How does a binder grip a helical surface where greasy side chains sit right beside charged and polar ones? It has to cover the hydrocarbon without stranding a polar group away from water. That is the problem posed by this site on a class I SAM-dependent methyltransferase.

Here is the target sequence: MSQSQKNSAAPNEKLSFLESLARDVALVLKSLGGSAHQNVVIDCVAAMKRNRGEPVAPDLRNAVVEAFERYSQWFTRPFGEGSMRWALIAEPG

And here is our starting nanobody: QLQLVESGGGLVQAGGSMRLSCAASRNIRFFFVGWHRQAPGKQRELVAKILLEITFYADSVKGRFTISRDNTKNTVYLQMNSLKVEDTAVYYCAAQGVRNGDTYWGQGTQVTVSS

Backbone model:
Amino acid sequence: MSQSQKNSAAPNEKLSFLESLARDVALVLKSLGGSAHQNVVIDCVAAMKRNRGEPVAPDLRNAVVEAFERYSQWFTRPFGEGSMRWALIAEPG
Amino acid sequence: QLQLVESGGGLVQAGGSMRLSCAASRNIRFFFVGWHRQAPGKQRELVAKILLEITFYADSVKGRFTISRDNTKNTVYLQMNSLKVEDTAVYYCAAQGVRNGDTYWGQGTQVTVSS
């Protein structure tokens, strides 16, 4: 066994969740024409999760914002810090 | 408040193609819009649906059916290719907004695939 199960499981589970969420966010942003207010993105992602039978956690808003911030290779704030609008700058692979 | 009108159904030979249309009475940009079908004696089942440009298909129709939309006409289409007798059903258009709410249904259009 090449890694600590407790330490690896918790961080790996969050990273896997955030990457999957960031991929949904990117798909939504692309479908919205490349940029949008985060509230529109959150609503569409929630609808996608319901469609797949996935739970929509109460903290989905915070998770989407974290995905935007952590995946800065895909997303930017075209109007700067404090803005609630985000743009897609590269598509996930 | 939202009205959906299906068109394009009819009789087609197995192996043939048919295109269904669903015209909405107002803007449906932020709605999941899709098609369900109900064969005699069976429960209504999802066929395909679309949100923006994001599509979902039932396994039984993947590769044969294509859902699309025309943003300028508030219309959603279902292109059905390689039709089989088991595709025979009444096809219903349905729409539900992304913020939850009631599902709006059309009146249905009959598709009959003859062998």

All structures and binding outcomes here are computed, not measured. Numbering runs sequentially along each chain, without an antibody scheme, and residues belong to the binder unless I assign them to the target.

At the start, F30 in CDR1 rests against target L32, V40 and C44, while F32 meets target A47, M48 and N51. CDR2 brings L51, L52 and I54 to the largely nonpolar patch, and K49 and F56 to target N51. In CDR3, R99 forms a salt bridge with target D43. Each new design is made from the best so far, the working design, and only a predicted gain replaces it.

## Design 1: G101R

We begin with G101R, and predicted affinity holds about level. The CDR3 glycine has no steady contact, whereas arginine reaches target R50. That puts like charges together, so repulsion may cancel the added contact. We keep the starting sequence.

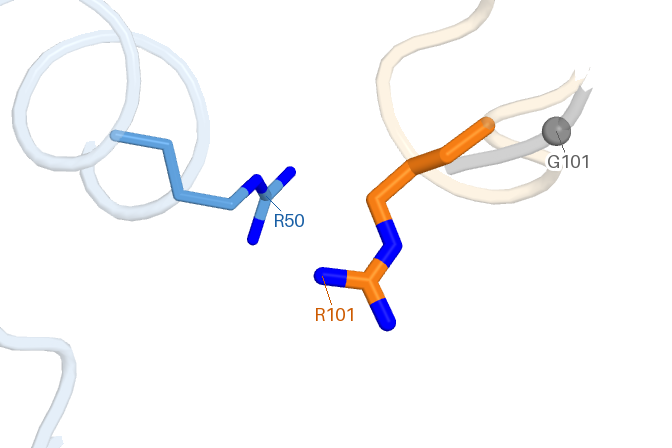
G101R beside target R50, with the old side chain gray, the new one orange and target residues blue. Throughout, dashed lines are the polar contacts of just the one model drawn; only those that persist from model to model count as bonds in the text.

## Design 2: F30L+I54L+N100T

F30L+I54L+N100T brings a large predicted loss. The smaller L30 keeps target V40 but gives up target L32 and C44, and L54 lets go of target V28 and S31. Position 100 has no steady partner either way. The V98 backbone also loses its hydrogen bond to target R50. Thinner nonpolar coverage is a plausible cause, though we cannot blame one swap.

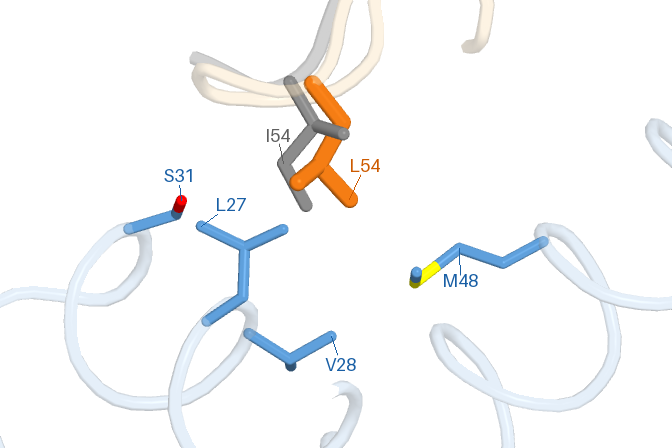
I54L with target L27, V28, S31 and M48.

## Design 3: F56N

F56N scores below the working design. Phenylalanine lies against target N51, while the shorter asparagine only grazes it. A polar target residue need not want a polar partner: a flat amide can also rest against a broad ring.

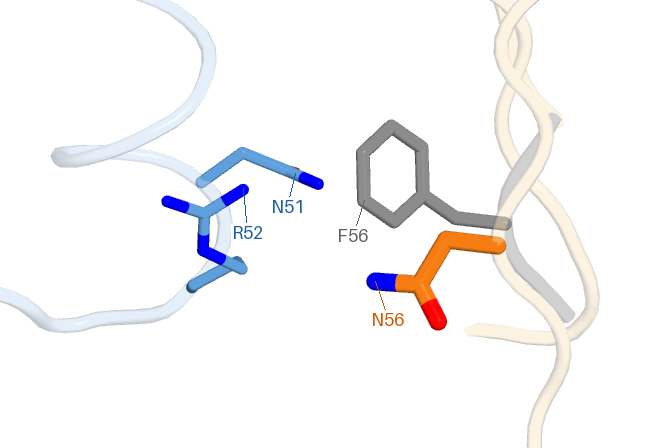
F56N near target N51 and R52.

## Design 4: F30L+L52F+G101R+D102Q

With F30L+L52F+G101R+D102Q, predicted affinity rises. L30 again retreats to target V40, but the new CDR2 ring at 52 keeps target S31 and L32 and adds target V28 and C44. R101 meets target R50, and position 102 stays off the interface. The ring may compensate for the one removed from CDR1, although the swaps are not separated here. All four enter the working design.

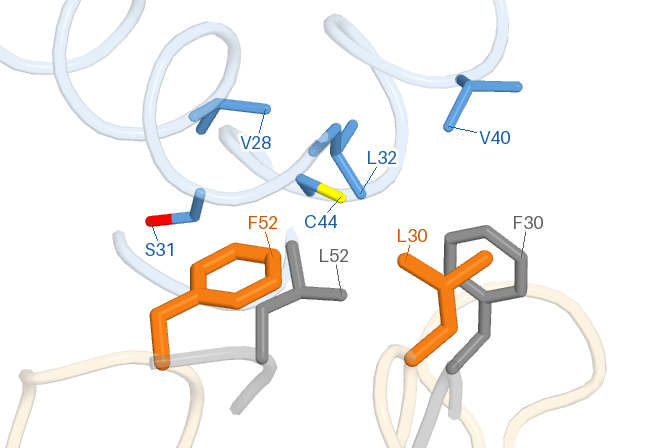
L52F and F30L with target V28, S31, L32, V40 and C44.

## Design 5: R99P

R99P is strongly disfavored by the calculation. Arginine lies along target V40 and D43 and pairs with the latter's charge, while proline scarcely reaches that aspartate. Proline also restricts the backbone, so the cost may reflect a distorted CDR3 as well as lost contacts.

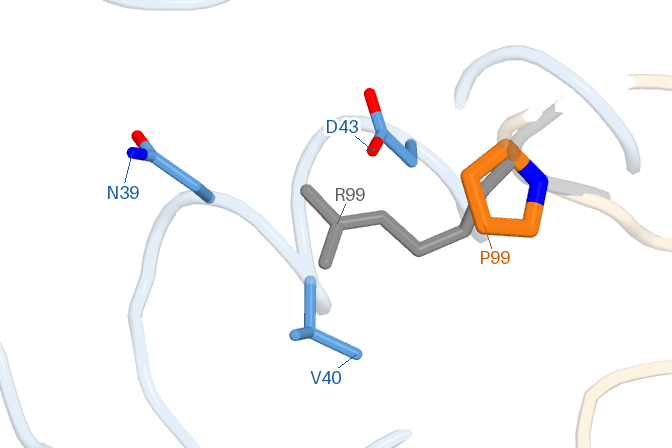
R99P with target N39, V40 and D43.

## Design 6: I54T

Predicted affinity falls with I54T. Isoleucine sits against target L27 and M48, but threonine only brushes them and target N51. Both side chains branch near the backbone, which suggests that what we miss is isoleucine's extra reach and nonpolar character.

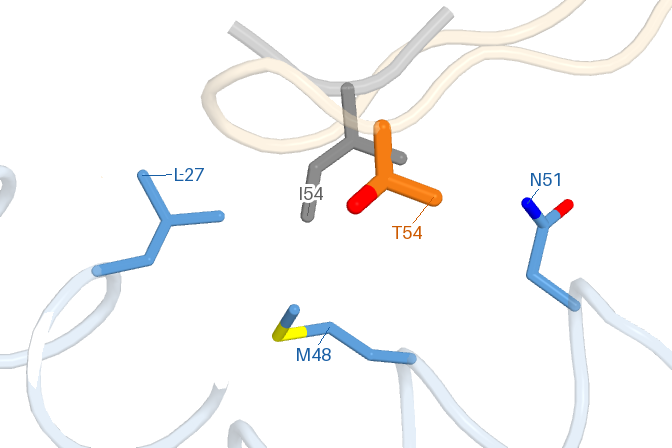
I54T with target L27, M48 and N51.

## Design 7: Q96E

Q96E gives a predicted gain and joins the working design. Neither glutamine nor glutamate at this CDR3 position touches the target steadily, so contacts do not explain the result. A longer-range effect of the negative charge is one possibility.

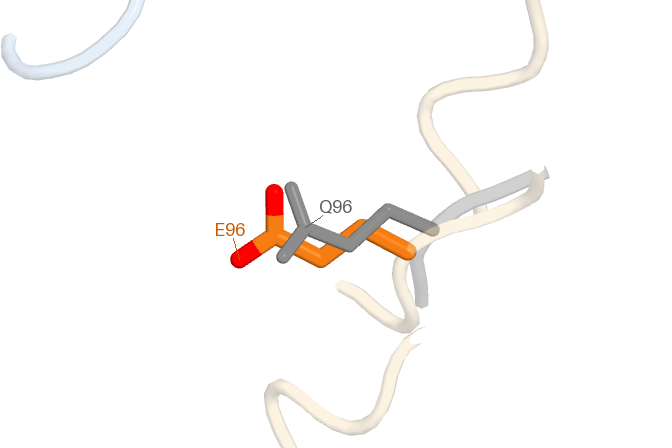
Q96E, with no target residue close enough to draw.

## Design 8: K49Q+I54W+R99N+R101H

K49Q+I54W+R99N+R101H is far less likely to bind, by the model. The swaps replace a lysine near target N51, put a bulky ring where isoleucine fits target L27 and M48, and remove the arginines facing target D43 and R50. The variant cannot be placed reliably, so crowding and lost charge pairing remain guesses.

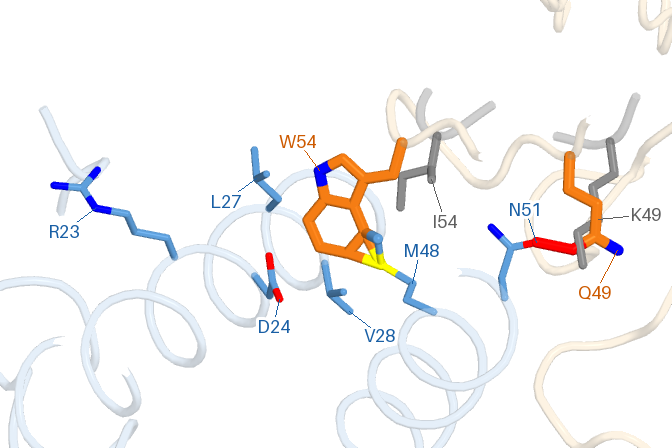
I54W and K49Q with target R23, D24, L27, V28, M48 and N51.

## Design 9: R29D+K49R+F56I

For R29D+K49R+F56I, we see a predicted loss. In CDR1, R29 leans on target L32, and aspartate gives up that contact. Position 49 skims target N51 before and after, while I56 actually meets it more fully than phenylalanine does. Shortening residue 29 is a reasonable suspect, but it is not tested alone.

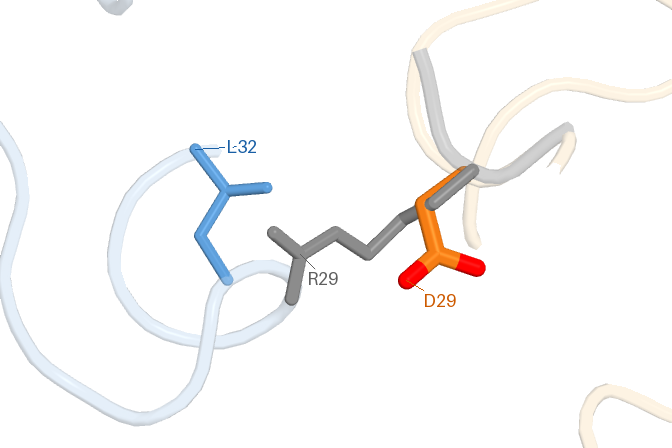
R29D beside target L32.

## Design 10: F32Y+F52K+R101K

F32Y+F52K+R101K scores far below the working design. Beforehand, F32 touches target A47 and N51, F52 covers the patch around target V28, and R101 meets target R50. Afterward, there is no trustworthy bound arrangement. Burying lysine's charge at 52 could be costly, though the other swaps may contribute.

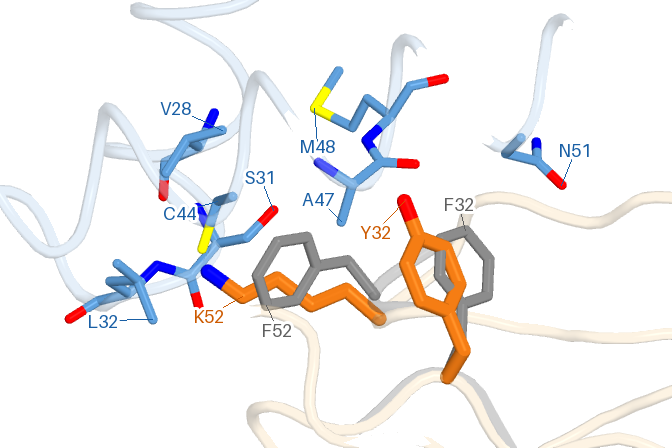
F32Y and F52K laid onto the earlier design's pose, with target V28, S31, L32, C44, A47, M48 and N51.

## Design 11: F52P

With F52P alone, predicted affinity falls sharply. We remove the ring spanning target V28, S31, L32 and C44, and the model no longer settles on a binding geometry. Proline probably covers too little of this patch, and it may bend CDR2 as well.

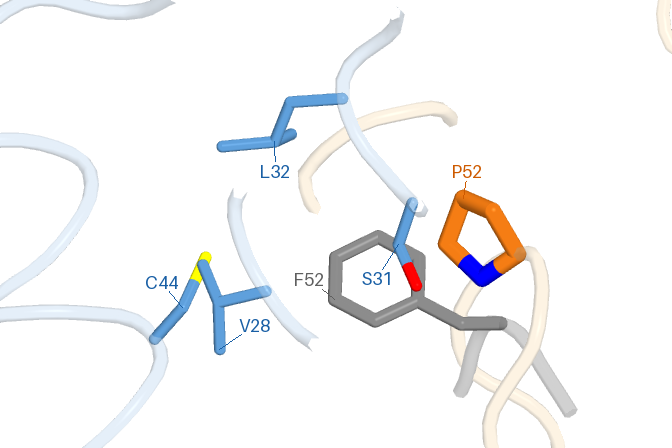
F52P with target V28, S31, L32 and C44.

## Design 12: F32V+F56Y+G97S

The calculation favors F32V+F56Y+G97S, and we carry all three forward. Valine draws back from target A47 and N51, while tyrosine firms up what has become a glancing contact between position 56 and target N51. Position 97 has no steady contact before or after. Perhaps trimming one ring lets another settle, but no single swap can take the credit.

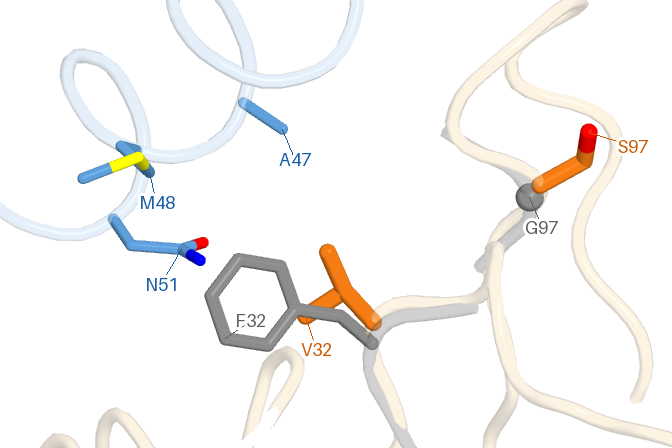
F32V and G97S with target A47, M48 and N51.

## Design 13: Y56W

Y56W scores about the same as the working design. Tryptophan keeps the contact with target N51, hydrogen-bonds to its backbone and extends to target R52. The cost of taking those polar groups out of water may offset the extra interactions. Tyrosine stays.

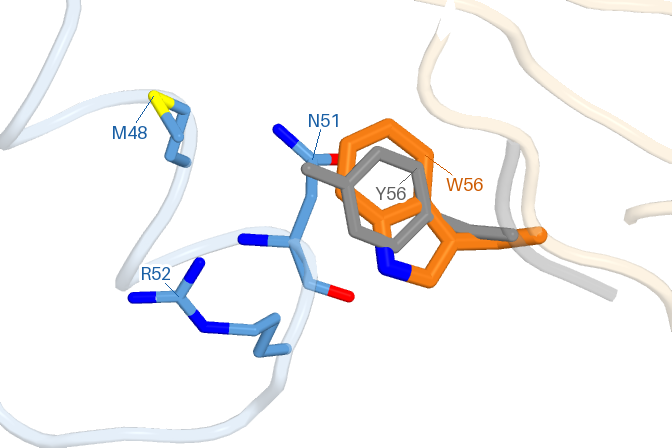
Y56W with target M48, N51 and R52.

## Design 14: F52L

F52L leaves predicted affinity essentially unchanged. Leucine holds target V28 and S31 but releases target L32 and C44, while neighboring L51 picks up target M48. A smaller hydrophobe apparently serves here. Notice that R99 also loses its salt bridge to target D43, so that pairing alone may not explain the R99P result. We keep F52.

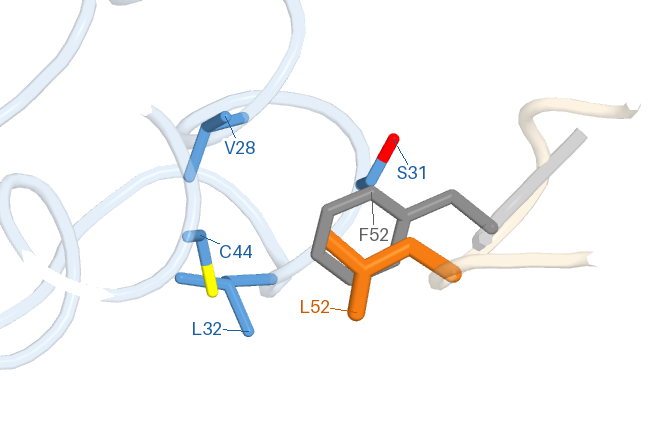
F52L with target V28, S31, L32 and C44.

## Design 15: L30F+F52L+R101K

L30F+F52L+R101K is disfavored by the calculation. F30 regains target L32 and C44, L52 gives up target V28 and C44, and lysine stays near target R50, which now forms a salt bridge with E96. Meanwhile, R29 leaves target L32, and R99 no longer lies snugly along target V40 and D43. With contacts both gained and lost, the cause is unclear.

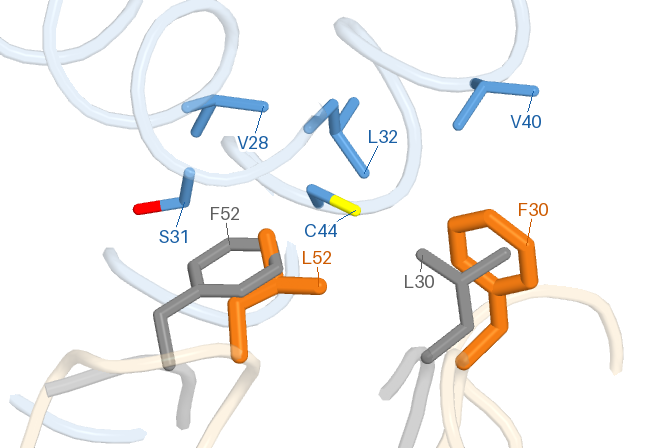
F52L and L30F with target V28, S31, L32, V40 and C44.

## Design 16: L30M+F52S+I54L+Y56N

L30M+F52S+I54L+Y56N produces a large predicted loss. Small polar groups replace the rings facing target V28 and N51, and the side chains against target V40, L27 and M48 change shape. We have no dependable structure to inspect, but a loss of nonpolar surface would fit the earlier designs.

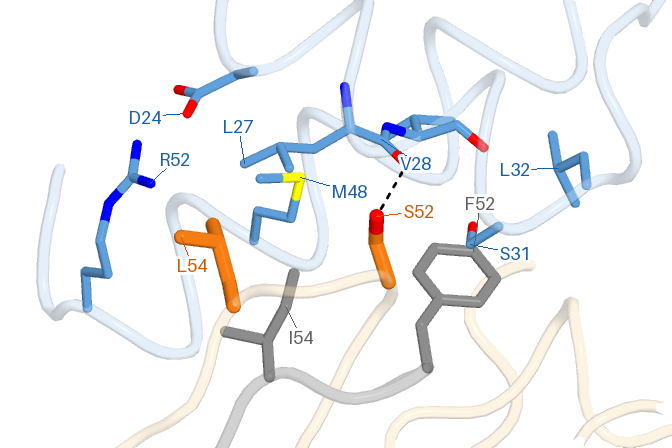
F52S and I54L with target D24, L27, V28, S31, L32, M48 and R52.

## Design 17: F52L+T55P+N100T

By the model, F52L+T55P+N100T is about as likely to bind as the working design, which we retain. Leucine covers target V28, S31 and L32 but misses target C44. Again L51 gains target M48, and R99 loses its salt bridge. Positions 55 and 100 make no steady contact in either form, which may be why their swaps are tolerated.

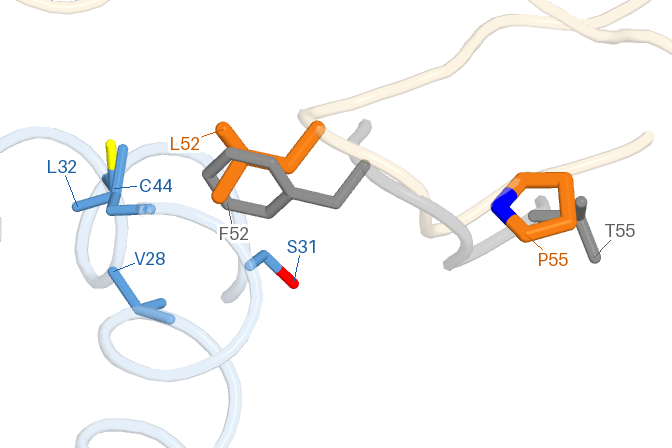
F52L and T55P with target V28, S31, L32 and C44.

## Design 18: F52L+E53I+T55P

F52L+E53I+T55P makes no clear difference to predicted affinity, so the working design stands. Leucine now reaches the same target residues as the ring, I53 adds a contact with target S31 that glutamate lacks, and position 55 stays clear. Looser contacts at R29 and R99 may balance the addition.

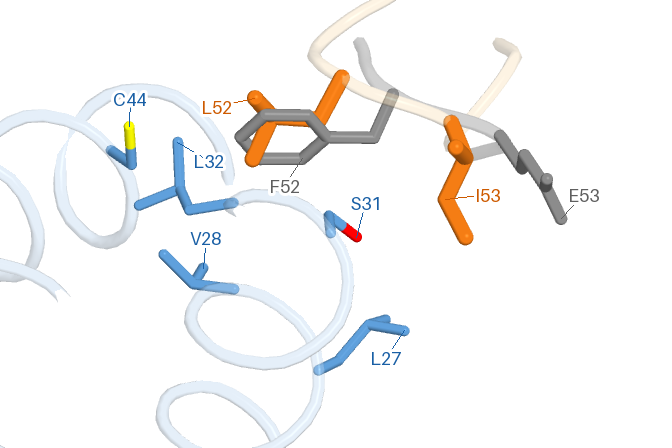
F52L and E53I with target L27, V28, S31, L32 and C44.

## What this target asks of a binder

Our best overall is design 12, which scores far above the start and carries F30L+F32V+L52F+F56Y+Q96E+G97S+G101R+D102Q.

Here is its sequence: QLQLVESGGGLVQAGGSMRLSCAASRNIRLFVVGWHRQAPGKQRELVAKILFEITYYADSVKGRFTISRDNTKNTVYLQMNSLKVEDTAVYYCAAESVRNRQTYWGQGTQVTVSS

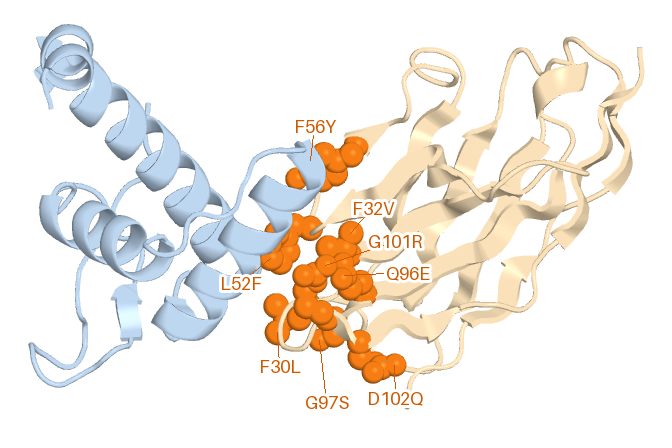
The final complex, with the target pale blue, the binder pale orange and side chains that differ from the start as orange spheres.

In this confidently modelled interface, CDR2 covers much of the nonpolar patch. The predictions favor phenylalanine or leucine at 52, over target V28 and its neighbors, and isoleucine at 54, against target L27 and M48. At target N51 they favor an aromatic residue at 56, with tyrosine and tryptophan about equal, while K49 supplies a hydrogen bond.

Around that center, R29 and L30 meet target L32 and V40, V98 rests on target D43 and C44, and R99 pairs with target D43. Glutamate is favored over glutamine at 96, even without a steady contact.

The predictions argue against proline at 52 or 99 and against small polar residues at 54 or 56. Lysine and serine at 52 also look risky, though we see them only alongside other swaps. Extra contacts alone do not guarantee a predicted gain, so the calculations favor keeping the hydrophobic patch covered and an aromatic ring beside target N51.